# A helical minibinder against a CBS domain-containing protein

The binder covered a mostly helical surface of a CBS domain-containing protein, where a strip of hydrophobic side chains ran between charged ones. It was a 63-residue minibinder made of two helices and a connecting loop.

Target sequence: MSVKAILNEKGSNVITVTAQVTVQQAASLLHENHIGAVVVVDPEEHIVGIMTERDIVASIARYGAACLDKPVSSVMWQNVYCCREEMSVDSLMEMMSKFRARHLPVEREGRLAGIISIGDVVKYHIRAIENEAEQIKAYIAG

Starting design: SSDDEERKMLKKQLKRAKKIEKTLKKLEEILSDEDDEELNRLIRRLMKEIRENIKMLRDLLNN

Co-folded model of the target and the binder:
Amino acid sequence: MSVKAILNEKGSNVITVTAQVTVQQAASLLHENHIGAVVVVDPEEHIVGIMTERDIVASIARYGAACLDKPVSSVMWQNVYCCREEMSVDSLMEMMSKFRARHLPVEREGRLAGIISIGDVVKYHIRAIENEAEQIKAYIAG
Amino acid sequence: SSDDEERKMLKKQLKRAKKIEKTLKKLEEILSDEDDEELNRLIRRLMKEIRENIKMLRDLLNN
């Protein structure tokens, strides 16, 4: 069970922004697209940061509403932990827990290939668990 | 003997069920602050079901 399997089911689309986009513009993109994170890329499409709904809330709490006019580069999380398509879902869950990351960009050969959220991982696991629990229940019943 | 094979299979199913329980506990921890009540409800239901399966498997192994 791998990160690639989740991407194949959810899709590999990810919303990106450049570093000059304002915090308010990033917030609008998050809301309009019903997503929890955008990936910040440079002109060559390298990952340089991530901006989440929680980051925006934290920035408003810390700096006040004036932060909404600032570029995402001034408030974004620059130490971005990425996962790979080949990574097992169990290893992905360990990364999310260890780094307290609710979103991890997926990298393929140094380039952005998608994004995985906690919700994506849970939904995928739940389907597999439902099937396996039913098989065990059927075994017990004979 | 067939009793030995039956007990080996029961132990295999018990190992499967315990692995599922461990995974559900991890998902519960990851979702602790999540507002998705549908997912939280589903995890709790599956946890109850798997714990019932574990109990039944243990009972079968003891008899």

The structures and effects described here are model-based predictions, and none was tested experimentally. Each step applied replacements to the working design, the best found up to that point, and was compared with it.

## The second helix and the loop

In step 1, modeling suggested that the binder lost much of its affinity upon L39M and N53F. Leu39 had rested on target Val122 and Lys123, and Asn53 on target Ile136 and Ile140. The variant had no reliable pose, leaving the cause open.

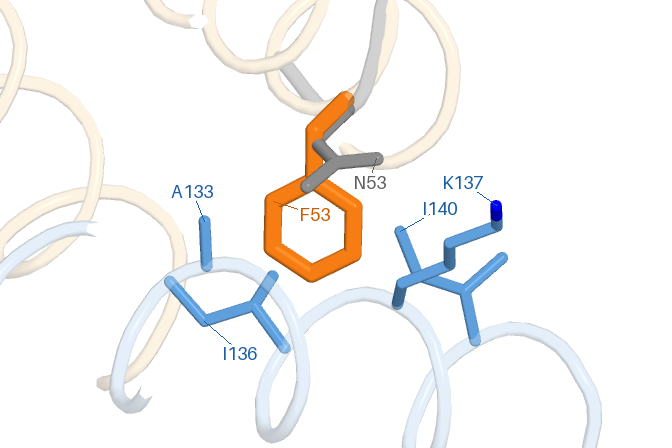
N53F overlaid on the earlier pose near target Ala133, Ile136, Lys137 and Ile140, with the old side chain gray, the new one orange and target residues blue. Dashes in these pictures mark polar contacts in a single prediction; the text follows the consensus of the predictions, so the two can differ.

The predicted outcome of L31A and E34F in step 2 was a severely destabilized complex, with no dependable pose. Alanine probably could not reach target Val122 as Leu31 had, and phenylalanine lacked the charge for Glu34's salt bridge to target Arg102.

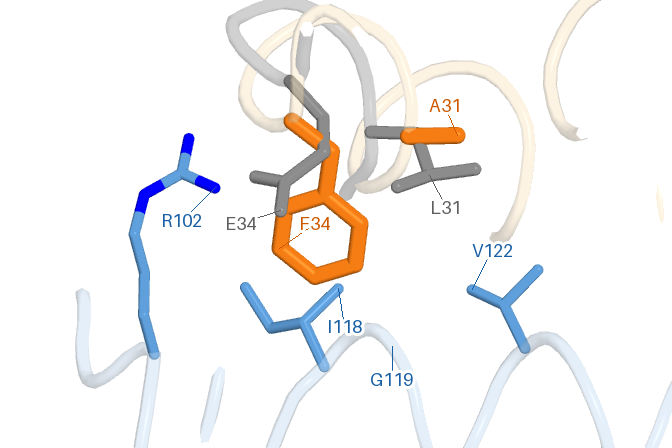
E34F and L31A overlaid on the earlier pose near target Arg102 and Val122.

## Hydrophobic contacts along both helices

The K26R, L27I and L57Y variant of step 3 was predicted to perform far worse than the working design. Lys26 had only grazed target Met93, whereas Leu27 had lain against target Met93, Val122 and His125, and Leu57 against Ile140. No convincing pose emerged, perhaps because these sites suited leucine's shape.

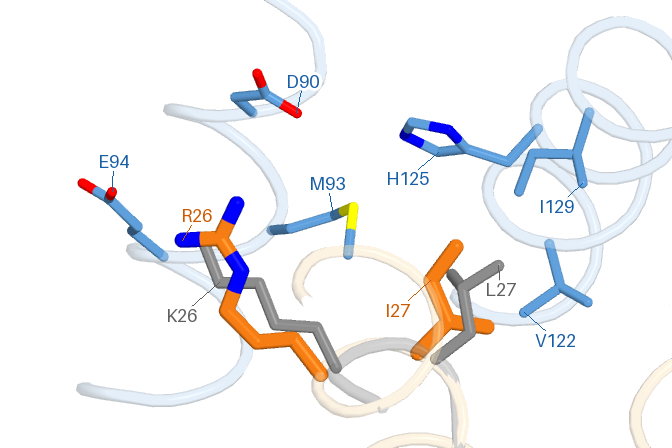
L27I and K26R overlaid on the earlier pose near target Met93, Val122 and His125.

In step 4, E6D, L27F and I43Q seemed to diminish predicted affinity sharply, leaving the pose uncertain. Glu6 had hardly reached target Tyr139. Likelier causes were a bulky ring in Leu27's place and a polar amide where Ile43 had met target Ile126.

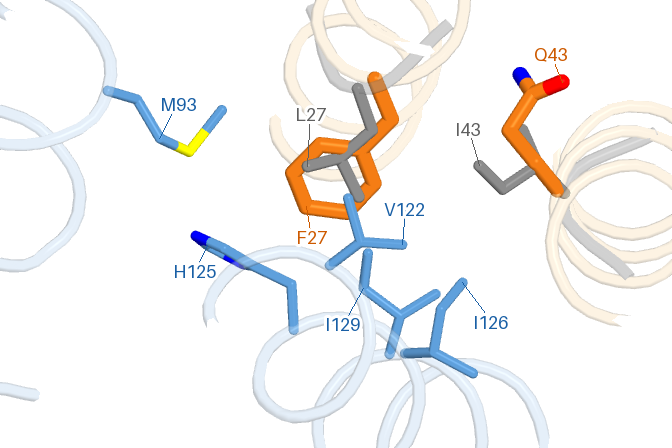
L27F and I43Q overlaid on the earlier pose near target Val122, His125 and Ile126.

## The target's C-terminal end

Upon M9F, R16L and N53F in step 5, the modeled binder lost affinity and had no trustworthy pose. Met9 had leaned on target Tyr139. Leucine could not reproduce Arg16's salt bridge to target Glu132 or its hydrogen bond to Gln135, a possible but unisolated cause.

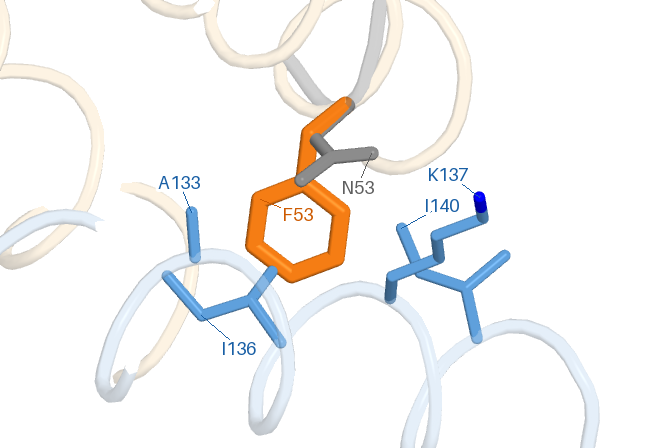
N53F overlaid on the earlier pose near target Ile136 and Ile140.

Step 6 combined D33S, I50M and L57W, which greatly destabilized the predicted complex and left its arrangement unclear. Serine gave up Asp33's charge pairing with target Arg102, and tryptophan may have been too large beside target Ile140. Ile50 had only brushed target Ala133 and Ile136.

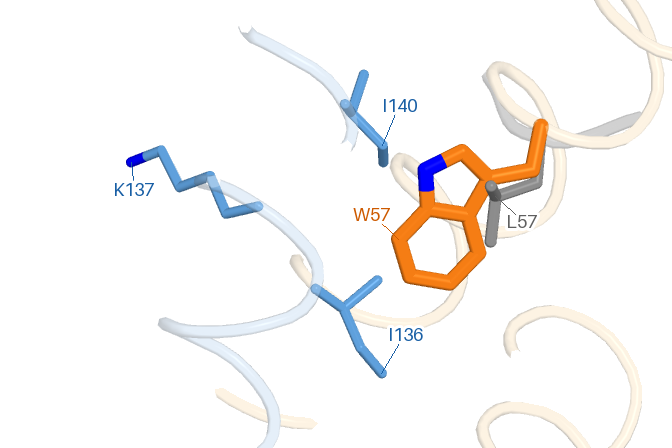
L57W overlaid on the earlier pose near target Ile136, Lys137 and Ile140.

With M9I, Q13M and N53T, step 7 performed far below the working design in the model. Met9 and Gln13 had both contacted target Tyr139. Isoleucine and threonine branch near the backbone and suit helices less well, but without a reliable pose this explanation remained tentative.

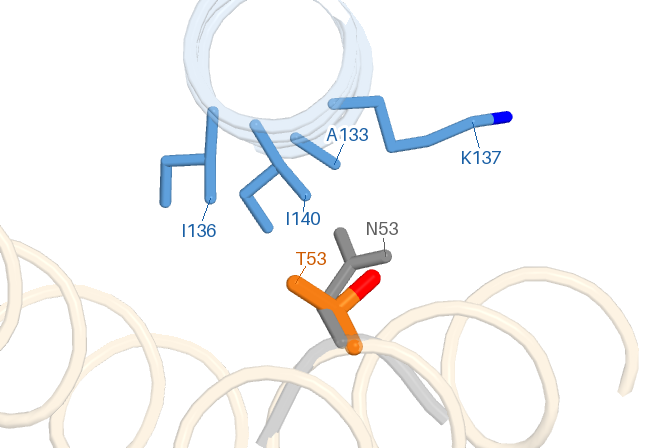
N53T near target Ala133, Ile136, Lys137 and Ile140.

## The two ends of the hydrophobic strip

In step 8, I30M and L60M appeared to enhance predicted affinity, and both entered the working design. Met30 kept isoleucine's contacts with target Met93 and Ile118, while Met60 lightly touched target Ile140, which Leu60 had not steadily reached. Leu57 gained contact with target Tyr139, although Asp33 lost its salt bridge. Flexible methionines may have fitted the surface more easily.

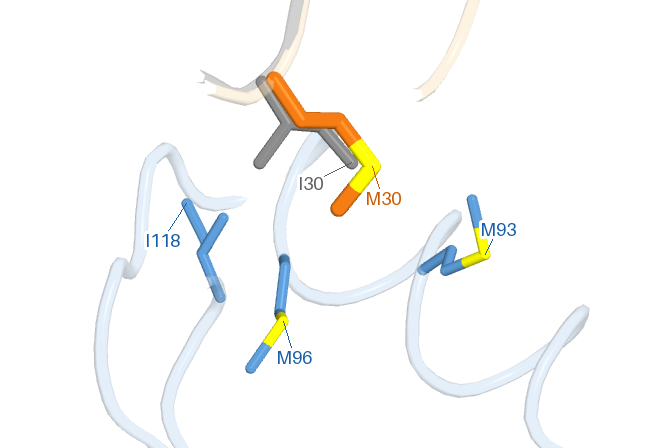
I30M near target Met93, Met96 and Ile118.

Modeling of A17H, M30I and I43K in step 9 suggested a large loss of affinity. The binder shifted: His17 hydrogen-bonded to target Glu132, Ile30 lay on target Arg100 instead of Met93 and Ile118, and Lys43 no longer packed against target Ile126. Placing a charge on the hydrophobic strip may have prompted the move.

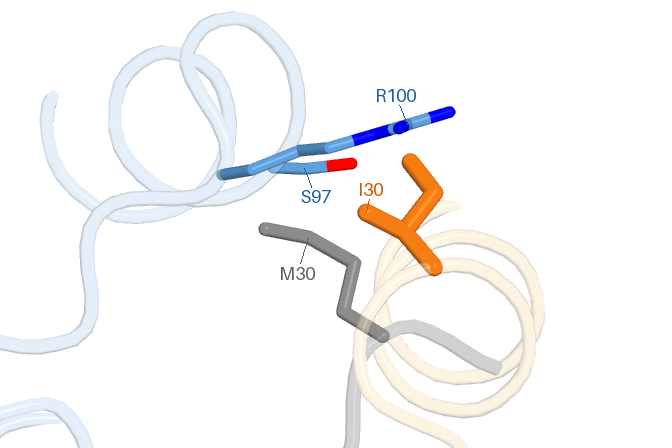
M30I near target Ser97 and Arg100, with the old binder overlaid on the new pose.

The computed outcome of I20M and L57Q in step 10 was a much less stable complex. In a shifted pose, residue 20 moved from target Glu132 and Ala133 to His125 and Ile129. Polar Gln57 lacked leucine's contacts with target Tyr139 and Ile140, and binder Met9, Leu10 and Gln13 also lost their packing on Tyr139. New salt bridges evidently did not compensate.

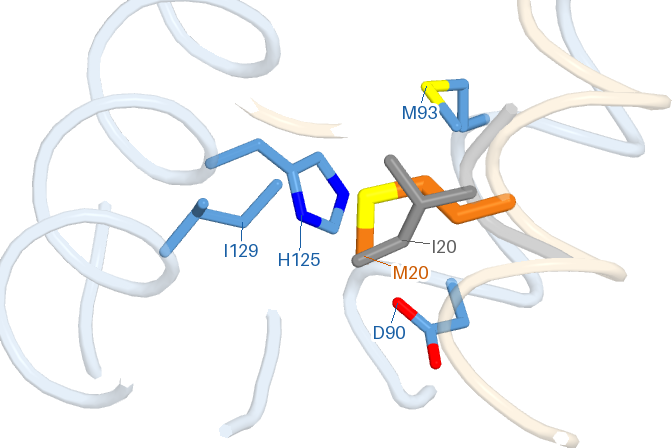
I20M near target His125 and Ile129, with the old binder overlaid on the new pose.

## The first helix and its neighbors

The R16N, T23M and M30Q variant of step 11 was predicted to perform on par with the working design and was not kept. It bound in a different pose, with Met23 on target Ala133 and Glu134 rather than Ile129, and Asn16 and Gln30 scarcely touching the target. The tie therefore said little about the original contacts.

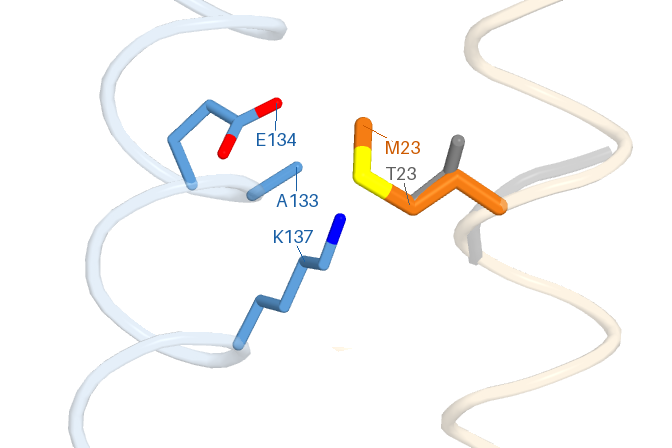
T23M near target Ala133, Glu134 and Lys137, with the old binder overlaid on the new pose.

In step 12, Q13I, T23N and D35Y seemed to lower modeled affinity. Ile13 kept target Tyr139 and added Ile136, but Asn23 loosened threonine's contact with target Ile129, and Tyr35 forfeited a salt bridge to target Arg102. These losses may have outweighed the added packing.

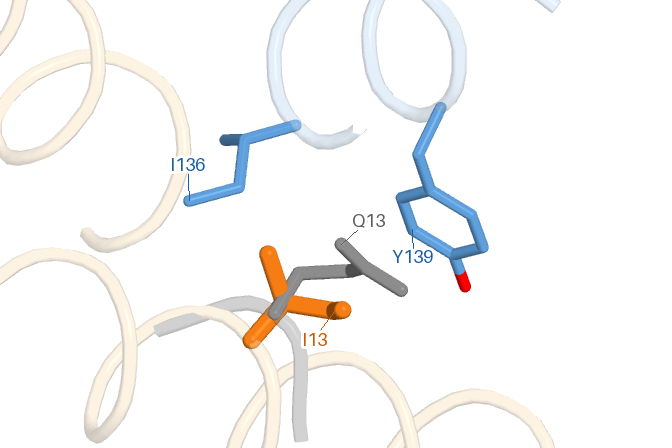
Q13I near target Ile136 and Tyr139.

Upon S32T and I43L in step 13, the binder was predicted to retain its affinity, and the working design stood. Thr32, like serine, only skimmed target Arg102. Leu43 kept target Ile126 and added Val122, suggesting that this site tolerated another aliphatic side chain.

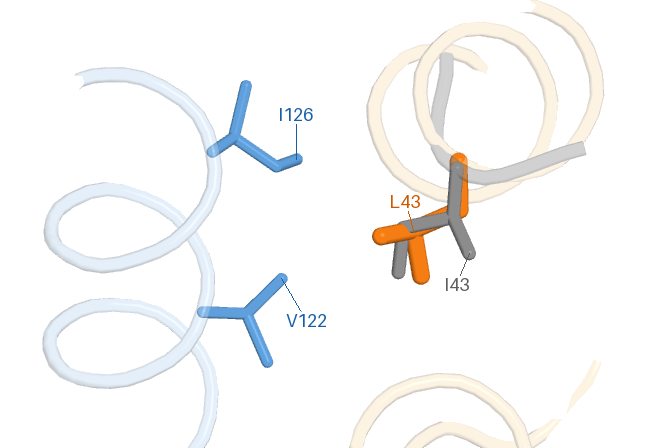
I43L near target Val122 and Ile126.

Step 14 brought Q13F, L57I and M60A, which strongly destabilized the modeled complex. Phe13 added target Ile136 to its Tyr139 contact, but Ile57 kept only target Ile140 and Ala60 made no steady contact. Binder Ile43 also lost target Ile126. Thinner packing along the second helix may explain the decline.

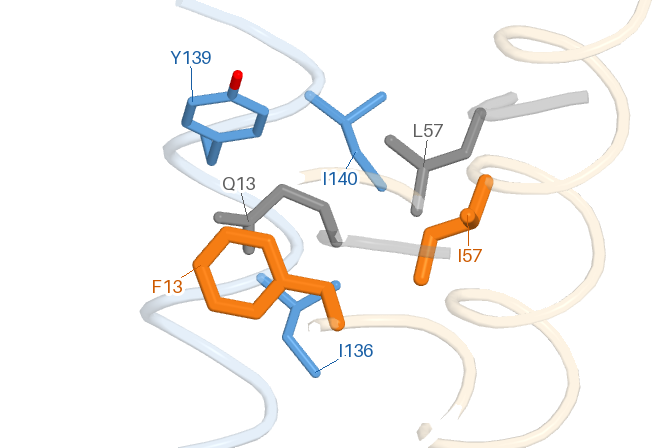
L57I and Q13F near target Ile136, Tyr139 and Ile140.

The L10F, R16L and L31I variant of step 15 fared far worse than the working design in the prediction, with no credible pose. It again removed Arg16's polar bonds, while reshaping the leucines that had met target Tyr139 and Val122. Any of the three could have contributed.

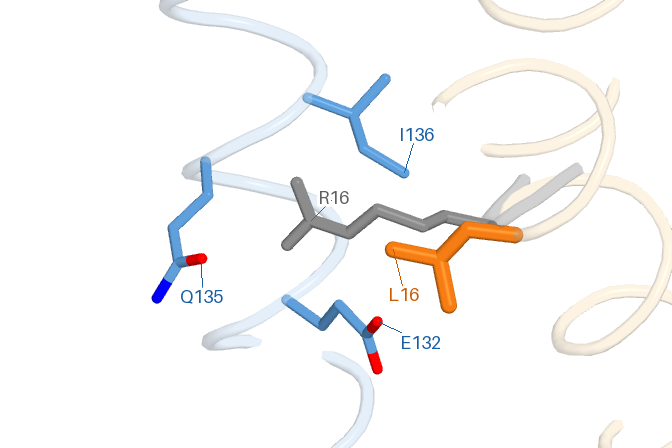
R16L overlaid on the earlier pose near target Glu132, Gln135 and Ile136.

## Along the target's last helix

In step 16, K19R, I43V and N53F appeared to raise predicted affinity, and all were carried forward. Arg19 formed a salt bridge to target Glu132, where lysine had made no steady contact, and Val43 stayed on target Ile126. Phe53 extended asparagine's contacts with target Ile136 and Ile140 to Ala133 and Lys137, plausibly covering more nonpolar surface. N53F had also featured in two unfavorable steps, so its value may have depended on the accompanying replacements.

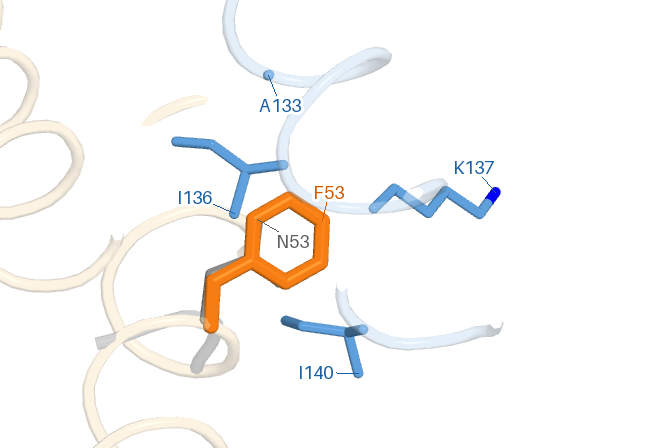
N53F near target Ala133, Ile136, Lys137 and Ile140.

Modeling suggested that Q13E, A17S and T23P in step 17 cost the binder much of its affinity, leaving no well-defined pose. Proline probably disrupted the first helix where Thr23 had met target Ile129. The other replacements put a charge beside target Tyr139 and a hydroxyl near Ile136.

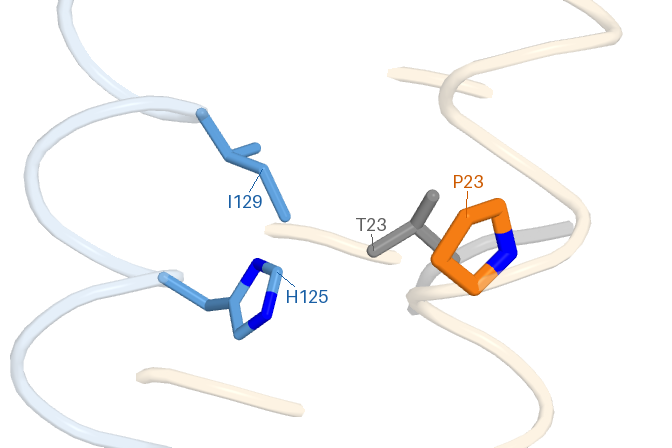
T23P overlaid on the earlier pose near target His125 and Ile129.

## The loop and the outer positions

The predicted outcome of K26R, S32E and D33G in step 18 was a more stable complex, which became the working design. Arg26 lay on target Met93 as lysine had, and Glu32 came lightly against target Arg102. Gly33 kept a backbone hydrogen bond to target Arg54 but gave up the Arg102 salt bridge that Asp33 had regained. These contacts did not explain the gain, though glycine may have eased the loop's turn.

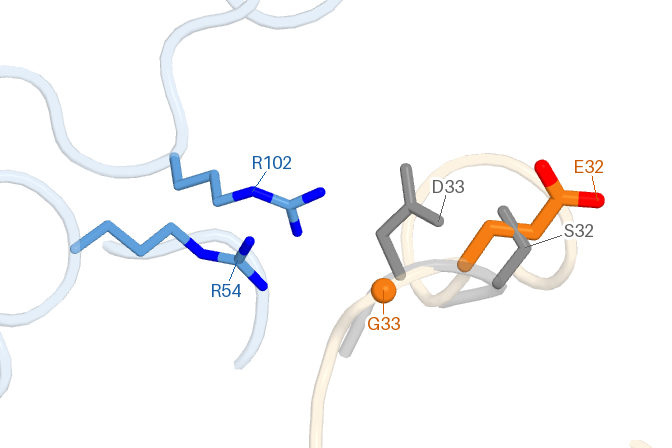
D33G and S32E near target Arg54 and Arg102.

In step 19, M9Q, I54M and N63Q seemed to leave predicted affinity intact and were not adopted. Gln9 rested on target Tyr139 as methionine had, and binder positions 54 and 63 made no steady contact before or after.

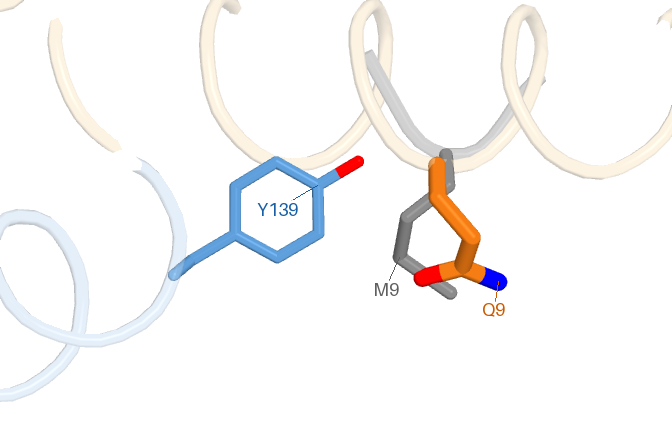
M9Q beside target Tyr139.

## The interface as a whole

The best design came from step 18 and carried K19R, K26R, I30M, S32E, D33G, I43V, N53F and L60M. It was predicted to bind far better than the start, with a confidently modeled interface.

Final design: SSDDEERKMLKKQLKRAKRIEKTLKRLEEMLEGEDDEELNRLVRRLMKEIREFIKMLRDMLNN

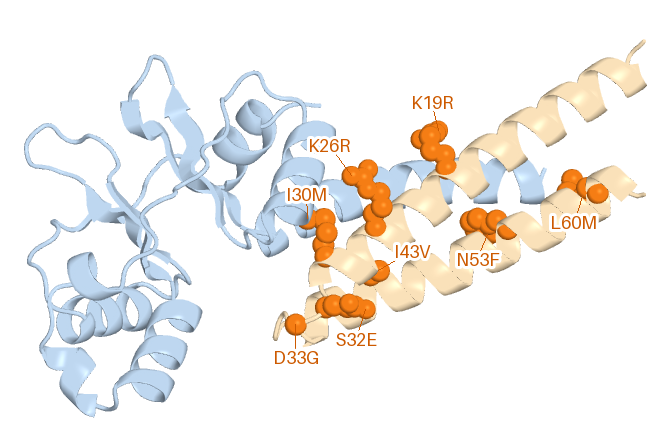
The final complex, with the target pale blue, the binder pale orange and side chains that differ from the start as orange spheres.

The predictions favored continuous hydrophobic coverage, although grouped replacements left individual contributions uncertain. Binder Leu27, Met30, Leu31 and Leu39 covered the patch around target Met93, Ile118 and Val122. Aliphatic residues at binder positions 24, 42, 43 and 46 covered target Ile126 and Ile129, while Phe53, Met56 and Leu57 gathered around target Ile140.

At the edges, the favored design paired binder Arg16 and Arg19 with target Glu132, Arg45 with target Glu130, and Glu34 with target Arg102. Binder position 9 accepted methionine or glutamine against target Tyr139, and position 33 did not need a charge.

The predictions argued for keeping leucine at binder positions 27, 31 and 57, since every variant that changed one fared far worse. They also disfavored variants with polar or charged residues at position 43, leucine at position 16, or proline within the first helix.